Mutating a minibinder against a family I36 peptidase inhibitor

The target was a protein of peptidase inhibitor family I36, or possibly one domain of it. Its binding site combined a largely hydrophobic N-terminal helix and the loop after it with a group of strands rich in aromatic residues.

Target sequence: MTVRRILRGAAALAFTATAVLTGAAQAQAEGGTWDGCPYGAVCVYPENVTPVNNPHPSHIFYSYGFHRVYNQFGNHWVFNNQYDGAVAELCKSVNTDCTESIPSQQGWYVDMTPINSLHLREHYQ

Starting minibinder, 81 residues: MKELEKKVKVMLKKDENGKPYLELKAIVKSEEEIEKVLDIFADKIEEILLEKNAEFNSDNLKLEVTKNGDTYVVELFVKLQ

Predicted structure:
Amino acid sequence: MTVRRILRGAAALAFTATAVLTGAAQAQAEGGTWDGCPYGAVCVYPENVTPVNNPHPSHIFYSYGFHRVYNQFGNHWVFNNQYDGAVAELCKSVNTDCTESIPSQQGWYVDMTPINSLHLREHYQ
Amino acid sequence: MKELEKKVKVMLKKDENGKPYLELKAIVKSEEEIEKVLDIFADKIEEILLEKNAEFNSDNLKLEVTKNGDTYVVELFVKLQ
């Protein structure tokens, strides 16, 4: 309710000319455990769990390559805490059909119902 | 409405000081869809934070709407600390 009221007011004002700024992609301080996800890992949390409140991943993956996941229905947080710009992809098959590509040092809240594997790989050049 | 909900991305990122923030993003085709997306953003925030009636202001909540050709990019940034 409170956030909804603010957003309605902000929408009325937001149409005044706002240039698309190249968001300053600040180099984030990299390292350390992030809400229970070790540095260097990709982590999946249980359905509808907010990691800061429940820092207990259900899956933790370290190595490059495809990692199977089973029966991950609904929305899950996926944290990519890998280093060196490594990417985590959510894939509909065991080794193909990847639909989400999560950059390092980000967490995404995604519907994993169609997802059957995560693909950890080096950064695209 | 449900088709529009599928277009909403929800991300957790860290700012330059390592502080976490939430980013919600959608790309829509009309001003009417912007209003609908903002309602979806509010629903997602309430779901994620588990606390309703959290108070927000210009210091912890920032909305950006940018016209990109024939579409609008709607982004909401939420400071979590």
């Amino acid at each position: 309710m409170t956030v909804r009221r603010i957003l309605r007011g902000a929408a009325a004002l937001a149409f005044t000319a706002t240039a698309v700024l190249t968001g300053a992609a600040q180099a984030q301080a990299e390292g350390g455990t992030w809400d229970g996800c070790p540095y260097g890992a990709v982590c999946v949390y249980p359905e509808n769990v907010t990691p800061v409140n429940n820092p207990h991943p259900s899956h933790i993956f370290y190595s490059y390559g495809f990692h199977r996941v089973y029966n991950q229905f609904g929305n899950h947080w996926v944290f990519n805490n890998q280093y060196d710009g490594a990417v985590a992809e959510l894939c509909k098959s065991v080794n193909t059909d990847c639909t989400e590509s999560i950059p390092s040092q980000q967490g995404w809240y995604v519907d994993m119902t169609p997802i059957n594997s995560l693909h950890l790989r080096e950064h695209y050049q | 409405m449900k088709e529009l909900e599928k277009k909403v991305k929800v991300m957790l990122k860290k700012d330059e000081n390592g502080k976490p923030y939430l980013e919600l993003k959608a790309i829509v085709k009309s001003e009417e869809e912007i209003e609908k997306v903002l309602d979806i953003f509010a629903d997602k925030i309430e779901e994620i934070l588990l606390e309703k009636n959290a108070e927000f202001n210009s210091d912890n909540l920032k909305l950006e709407v940018t016209k990109n050709g024939d579409t609008y990019v709607v982004e909401l940034f939420v400071k979590l600390q």

In the starting model, the binder's first strand paired with the target, Val10 and Leu12 forming backbone hydrogen bonds to target Tyr109 and Gly107, respectively. The binder's second helix lay along the target's N-terminal helix, where binder Asp39 and Asp43 formed salt bridges with target Arg4. All structures here were computed, and the effects on binding were estimated from them without any experimental test.

1. L12F/I45M/L76M was predicted to impair binding severely relative to the starting design, the first baseline. Binder Leu12 had sat among target Trp34, Trp77, Phe79 and Gly107, while binder Ile45 and Leu76 had met target Val3 and Leu7. The candidate could not be placed reliably. A rigid ring may have crowded the aromatic cluster, but either methionine could also have contributed.

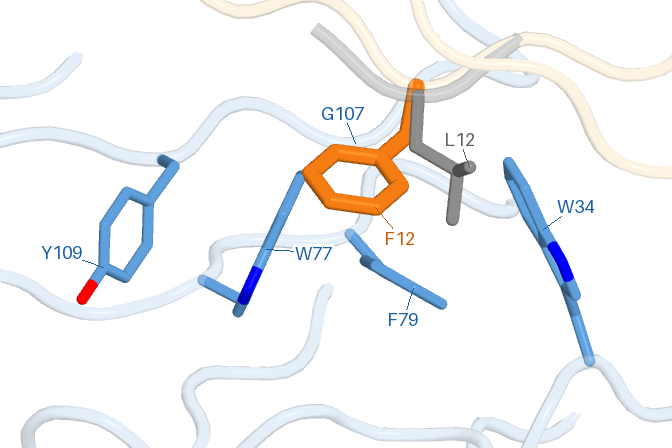
L12F is laid onto the earlier pose beside target Trp34, Trp77, Phe79, Gly107 and Tyr109, with the old side chain gray, the new one orange and target residues blue. Dashes in these pictures mark polar contacts in a single prediction; the description keeps to bonds found in a majority of the models.

2. K9M/L12K/A42D was expected to hurt greatly, and it gave no dependable complex. Binder Lys9 had only grazed target Trp108, but the other mutations put charges where nonpolar side chains had packed: Leu12 in the target's aromatic cluster and Ala42 against target Arg4. Burying a charge costs favorable interactions with water, which may explain the result.

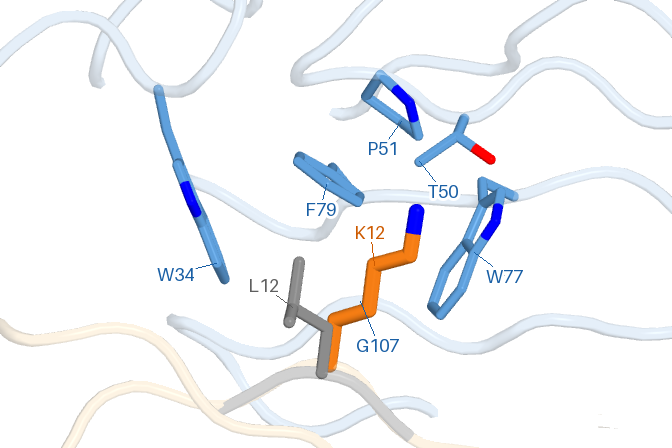
L12K is overlaid on the earlier pose with target Trp34, Thr50, Pro51, Trp77, Phe79 and Gly107.

3. With L12M alone, the binder was predicted to bind more tightly. Like the leucine, Met12 touched target Trp34, Trp77, Phe79 and Gly107 and kept the backbone hydrogen bond to Gly107. Since its partners were unchanged, the gain may have come from fit: methionine is unbranched and flexible, and its sulfur interacts well with aromatic rings. This candidate became the baseline.

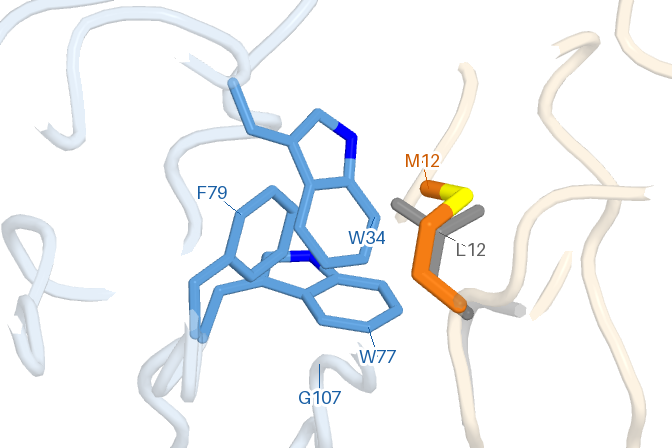
L12M is shown among target Trp34, Trp77, Phe79 and Gly107.

4. K13F/E55D/F56M was expected to reduce affinity sharply. In the baseline, binder Lys13 rested on target Gln106 and binder Glu55 brushed target Met1. Binder Phe56 packed against target Val3 and shared a backbone hydrogen bond with target Met1. Losing that ring may have loosened the hold on the target's N-terminus, but the new model was too uncertain to tell.

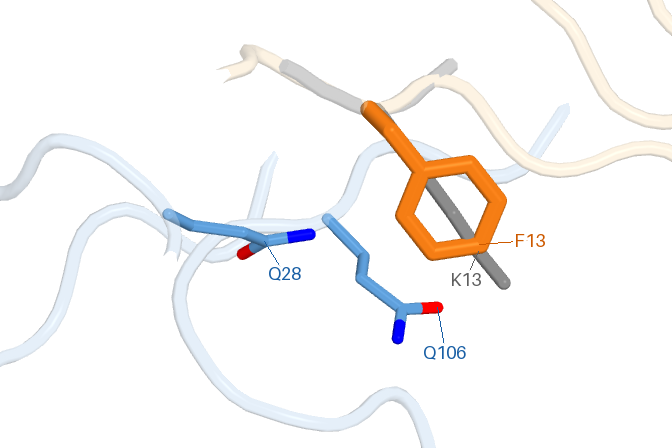
K13F is superimposed on the earlier pose near target Gln28 and Gln106.

5. The K14I/E16P/E55K candidate was predicted to bind far more weakly. Binder Lys14 had lain against target Trp34, while binder Glu16 and Glu55 had scarcely reached target Ala27 and Met1. No trustworthy arrangement emerged for the new residues. Lysine's long, positively charged side chain suits a tryptophan face, so its loss was one plausible cause, and a loop constrained by proline was another.

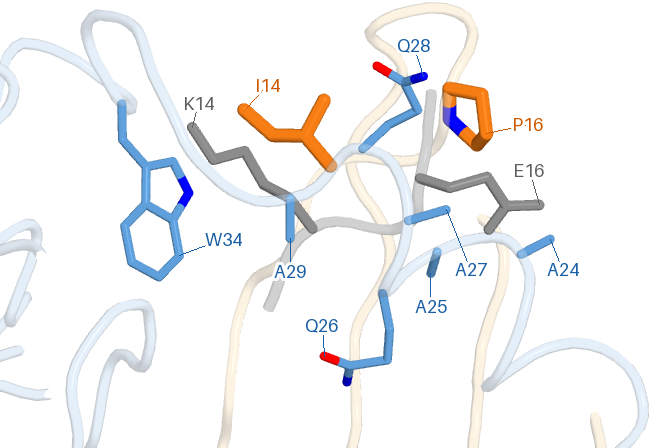
K14I/E16P appears with target Ala24, Ala25, Gln26, Ala27, Gln28, Ala29 and Trp34.

6. K13V/I45L/Y72F was predicted to diminish binding greatly. Binder Leu45 still met target Val3, but Val13 and Phe72 gave up their predecessors' packing against target Gln106 and Phe15. Binder Glu46 also lost its salt bridge to target Arg4, and binder Glu47 and Leu61 stopped packing against target Tyr109 and Val3. New contacts with target Asn53 and Ala11 apparently did not compensate.

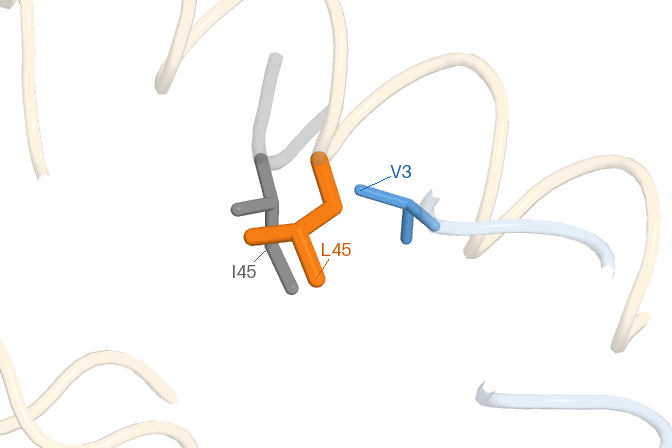
I45L is shown beside target Val3.

7. For I45V/I48W/L76M, a large reduction in affinity was expected. Binder Ile48 had fitted against target Thr50, Trp77 and Tyr109, with a backbone hydrogen bond to Thr50. Tryptophan may have been too bulky there, while the other mutations altered side chains facing target Val3 and Leu7. The binder's new position remained unresolved.

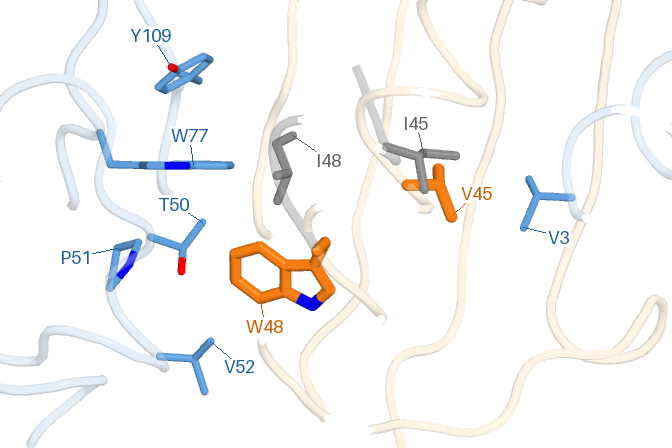
I48W/I45V is drawn with target Val3, Thr50, Pro51, Val52, Trp77 and Tyr109.

8. V10H/K14R/E16D was predicted to impair binding heavily, leaving no credible model of the complex. Binder Val10 had paired with target Tyr109 and packed against both that residue and Trp77. Valine favors strands and nonpolar surroundings, so the more polar histidine was a reasonable suspect, although the mutations beside target Trp34 and Ala27 could not be cleared.

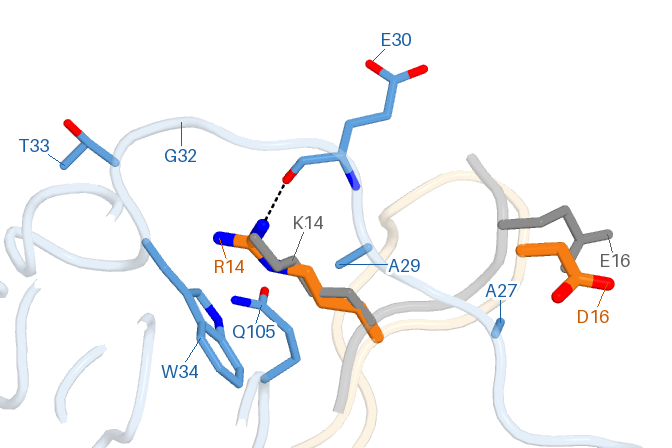
K14R/E16D appears near target Ala27, Ala29, Glu30, Gly32, Thr33, Trp34 and Gln105.

9. Carrying M12Y/K14L/D39E, the binder was predicted to bind much more weakly. Its Met12 and Lys14 had both touched target Trp34, and its Asp39 had formed salt bridges with target Arg4 and Arg8. The replacements' contacts could not be established. As with phenylalanine earlier, a ring at binder position 12 may have fitted poorly, though neither was tested alone.

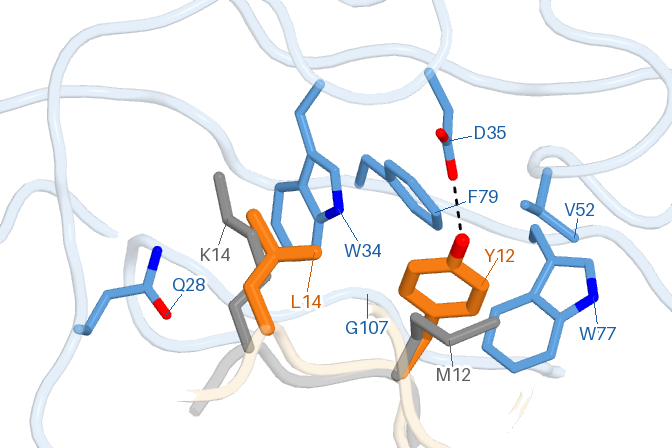
M12Y/K14L is shown with target Gln28, Trp34, Asp35, Val52, Trp77, Phe79 and Gly107.

10. I34N/E35R/E55R was expected to hurt badly. The binder shifted, with Asn34 still against target Phe15 but neither arginine steadily engaged. Binder Leu38 left target Leu7, while binder Val65 reached target Ala14. Polar asparagine probably suited the phenyl ring less well than isoleucine, and the charge reversals may have been unfavorable near the target's arginine-bearing helix.

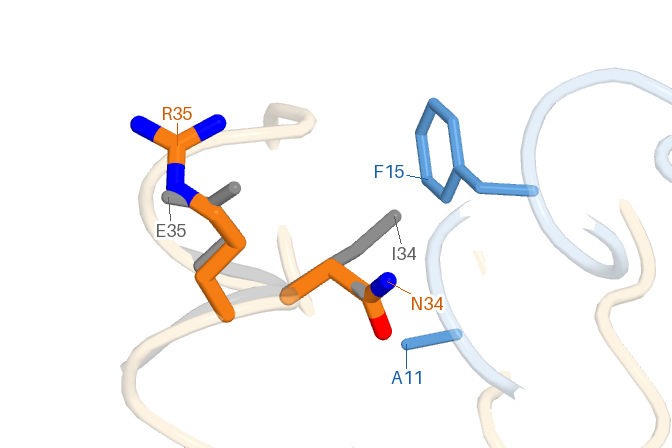
I34N/E35R is shown by target Ala11 and Phe15, with the old binder laid onto the new pose.

11. K13Y/D15M/E47R was predicted to diminish binding. In an altered pose, binder Tyr13 lay on target Trp77 and Tyr109, while binder Val10 lost both partners and its backbone pairing. Binder Arg47 lacked the glutamate's hydrogen bond to target Tyr109, and Met15 found no lasting partner. Although binder Lys9 picked up target Trp34 and Gln105, the strand seemed to have moved to a poorer alignment.

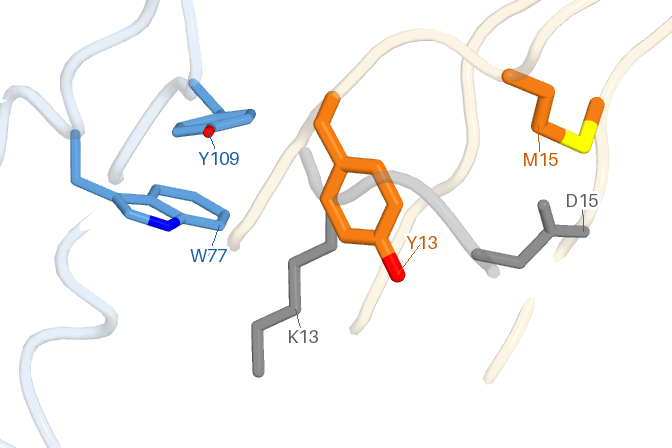
K13Y/D15M appears with target Trp77 and Tyr109, the old binder overlaid on the new pose.

12. D39Q/V65I/K67I was expected to leave affinity about the same and was not kept. The binder moved, with Gln39 no longer holding target Arg4 and Arg8, Ile65 off target Phe15, and position 67 still unengaged. Binder Leu38 also lost target Leu7 and Ala11. These losses did not explain the neutral outcome.

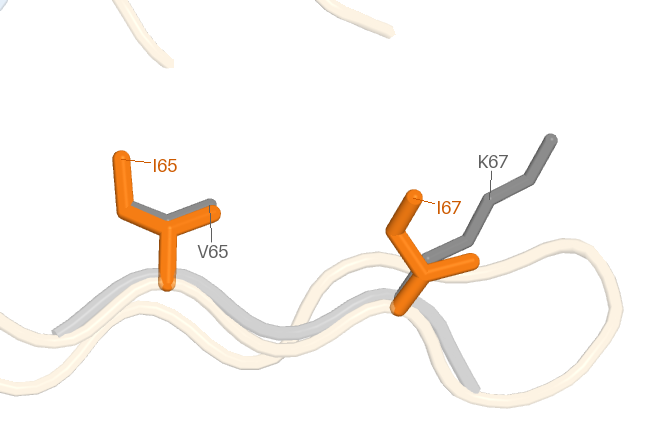
V65I/K67I is shown with the old binder laid onto the new pose and no target residue close enough to draw.

13. D39E/N53Y was predicted to improve binding. Binder Glu39 retained the backbone hydrogen bond to target Arg4 and the salt bridges to Arg4 and Arg8, and its longer side chain added packing against Arg4. Binder Tyr53 lost the asparagine's contact with target Thr2. Elsewhere, binder Lys52 gained a hydrogen bond to target Asn53, and binder Leu38 left target Leu7. Glutamate's reach may have helped, but neither mutation was isolated. Both entered the baseline.

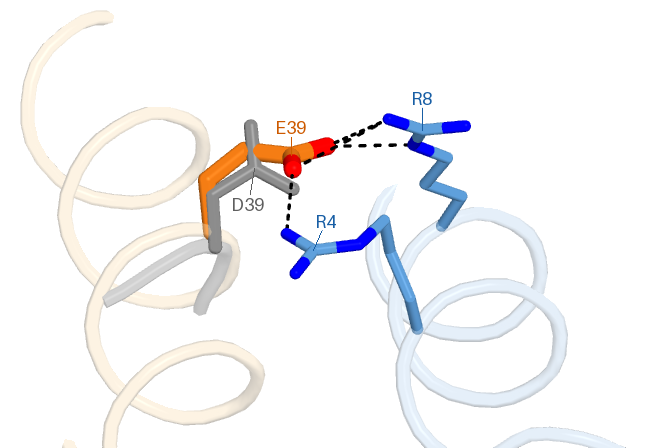
D39E is drawn beside target Arg4 and Arg8.

14. E51D made essentially no difference to predicted binding. Neither acid at this position in the binder's third helix had a steady partner on the target, so shortening the side chain presumably disturbed little. The baseline kept Glu51.

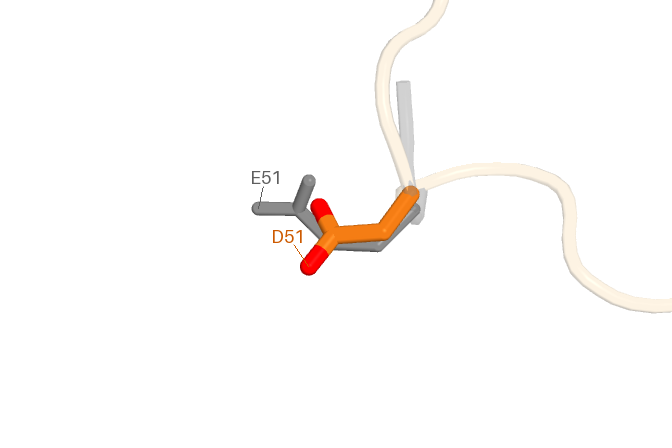
E51D is shown with no target residue near enough to draw.

15. L49G/S58A/L61V was expected to enhance affinity. Binder Gly49 formed a backbone hydrogen bond to target Asn53, whereas the leucine had made no stable contact, and binder Lys52 released that same residue. Binder Tyr53 now met target Val52. Of the other new residues, Ala58 stayed off the interface, and Val61 kept target Ile6 but lost Val3. Glycine's flexibility may have let the loop settle against the target, though its share was uncertain. All three mutations were carried forward.

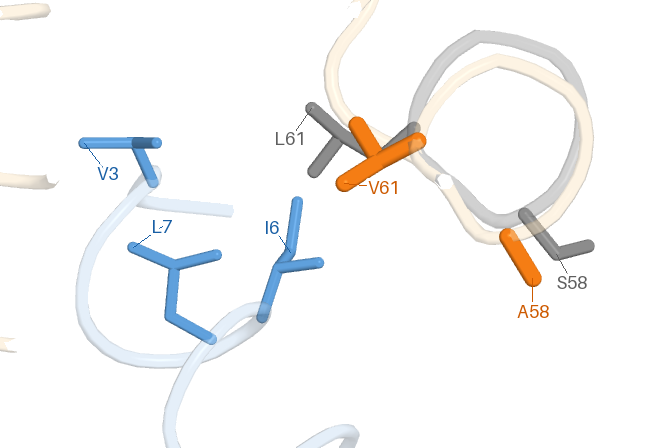
L61V/S58A appears with target Val3, Ile6 and Leu7.

16. M12P/L38I/E39D was predicted to impair binding drastically, and no convincing complex resulted. Binder Met12 had filled the aromatic cluster and paired with target Gly107, while binder Leu38 had met target Ala11 and Glu39 had held the target's Arg4 and Arg8. Proline lacks an amide hydrogen and distorts strands, so broken pairing was a likely, though unisolated, cause.

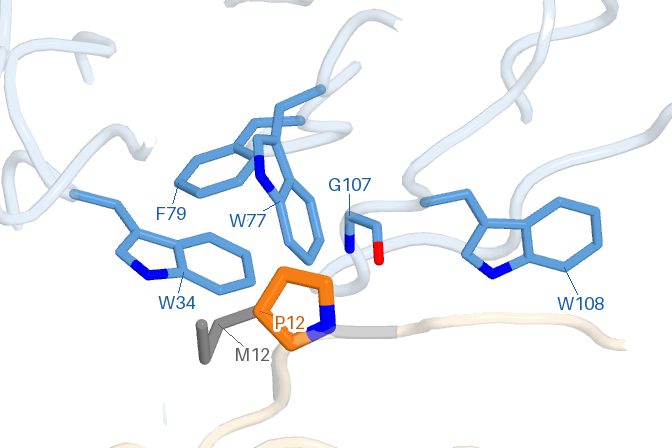
M12P is shown among target Trp34, Trp77, Phe79, Gly107 and Trp108.

17. On its own, F41W was expected to reduce affinity greatly. Both the old and new rings, in the binder's second helix, only skimmed target Leu7. However, binder Leu38 lost target Ala11 and binder Gly49 lost its hydrogen bond to target Asn53, while new packing appeared at target Ile6 and Ala14. The larger ring may have acted indirectly by disturbing the binder's own packing.

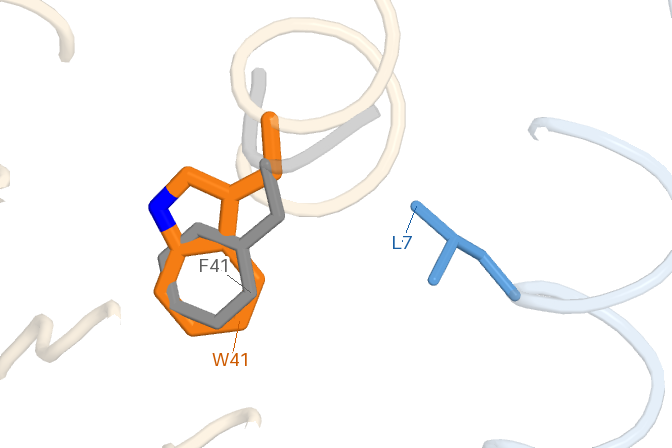
F41W is drawn next to target Leu7.

18. A42P/K62W/E64A was predicted to boost binding. Binder Ala42 had touched only target Arg4, whereas Pro42 also reached Val3 and Leu7. In the binder's third strand, Trp62 found target Val20 where lysine had lacked a partner, and position 64 stayed peripheral. Binder Leu50, Ala54 and Val65 gained target Thr50, Val3 and Phe15, respectively. Broader nonpolar contact may have outweighed the loss of binder Glu39's salt bridges and of Glu47's packing against target Tyr109. The mutations joined the baseline together.

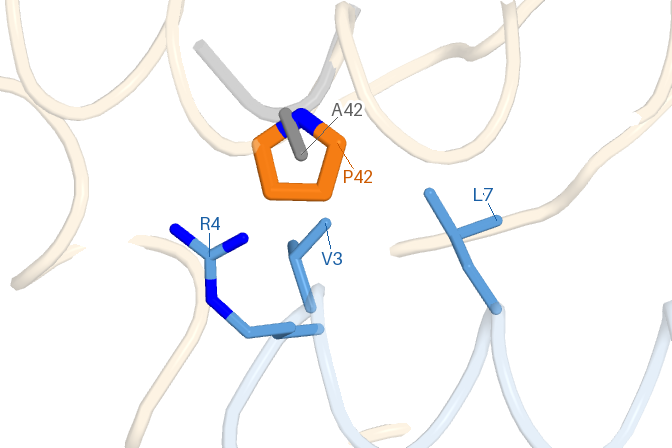
A42P is shown with target Val3, Arg4 and Leu7.

19. With M11P, the binder was predicted to bind far more weakly. Its Met11 had rested on target Trp108, between the binder residues that paired with the target's strand. The candidate could not be positioned with any certainty. Proline probably both removed that packing and bent the strand away from the geometry needed for pairing.

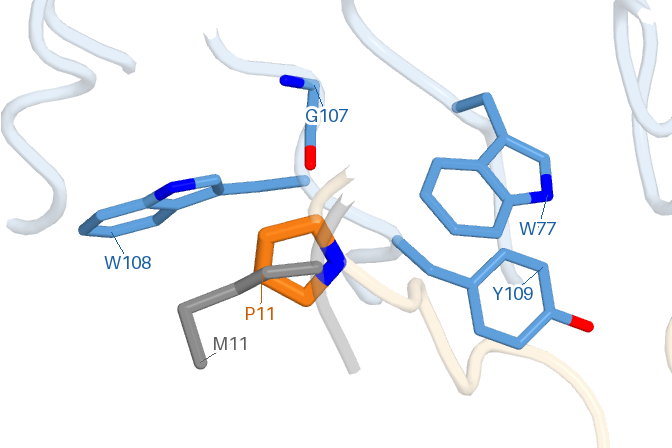
M11P is laid onto the earlier pose beside target Trp77, Gly107, Trp108 and Tyr109.

The best design overall was candidate 18, which carried L12M/D39E/A42P/L49G/N53Y/S58A/L61V/K62W/E64A. It was predicted to bind far more tightly than the starting design, and its interface was modeled with confidence.

Final sequence: MKELEKKVKVMMKKDENGKPYLELKAIVKSEEEIEKVLEIFPDKIEEIGLEKYAEFNADNVWLAVTKNGDTYVVELFVKLQ

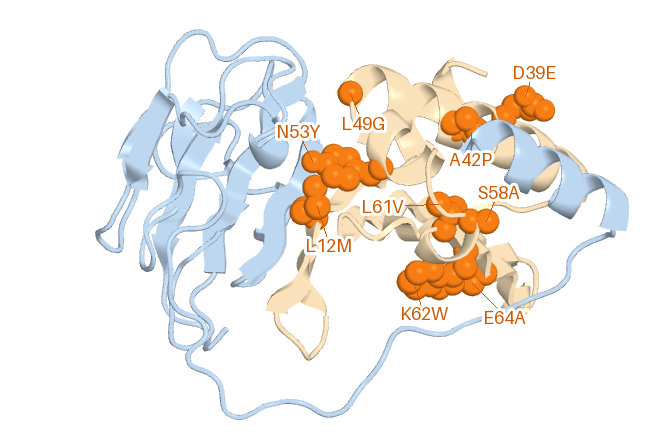
The whole final complex is shown with the target pale blue, the binder pale orange and the side chains that differ from the start as orange spheres.

The predictions favored a regular strand at binder positions 10 to 14, paired with target Gly107 and Tyr109. It presented valine to target Trp77 and Tyr109, methionines to Trp108 and the aromatic cluster, and lysines to Gln106 and Trp34. Methionine at binder position 12 was the only gain traced to a single mutation. Nearby, binder Ile48 covered target Trp77 and Tyr109, while binder Glu47 and Gly49 supplied hydrogen bonds.

Along the target's N-terminal helix and loop, the predictions favored nonpolar binder residues such as Ile34, Pro42, Val61, Trp62 and Leu76, with binder Asp43 and Glu46 countering target Arg4. They disfavored proline in the pairing strand and tryptophan at binder position 41. Less certainly, because the mutations came in groups, they also disfavored a ring or charge at position 12, polar residues at 10 and 34, extra bulk at 48, and replacement of the lysines at 13 and 14.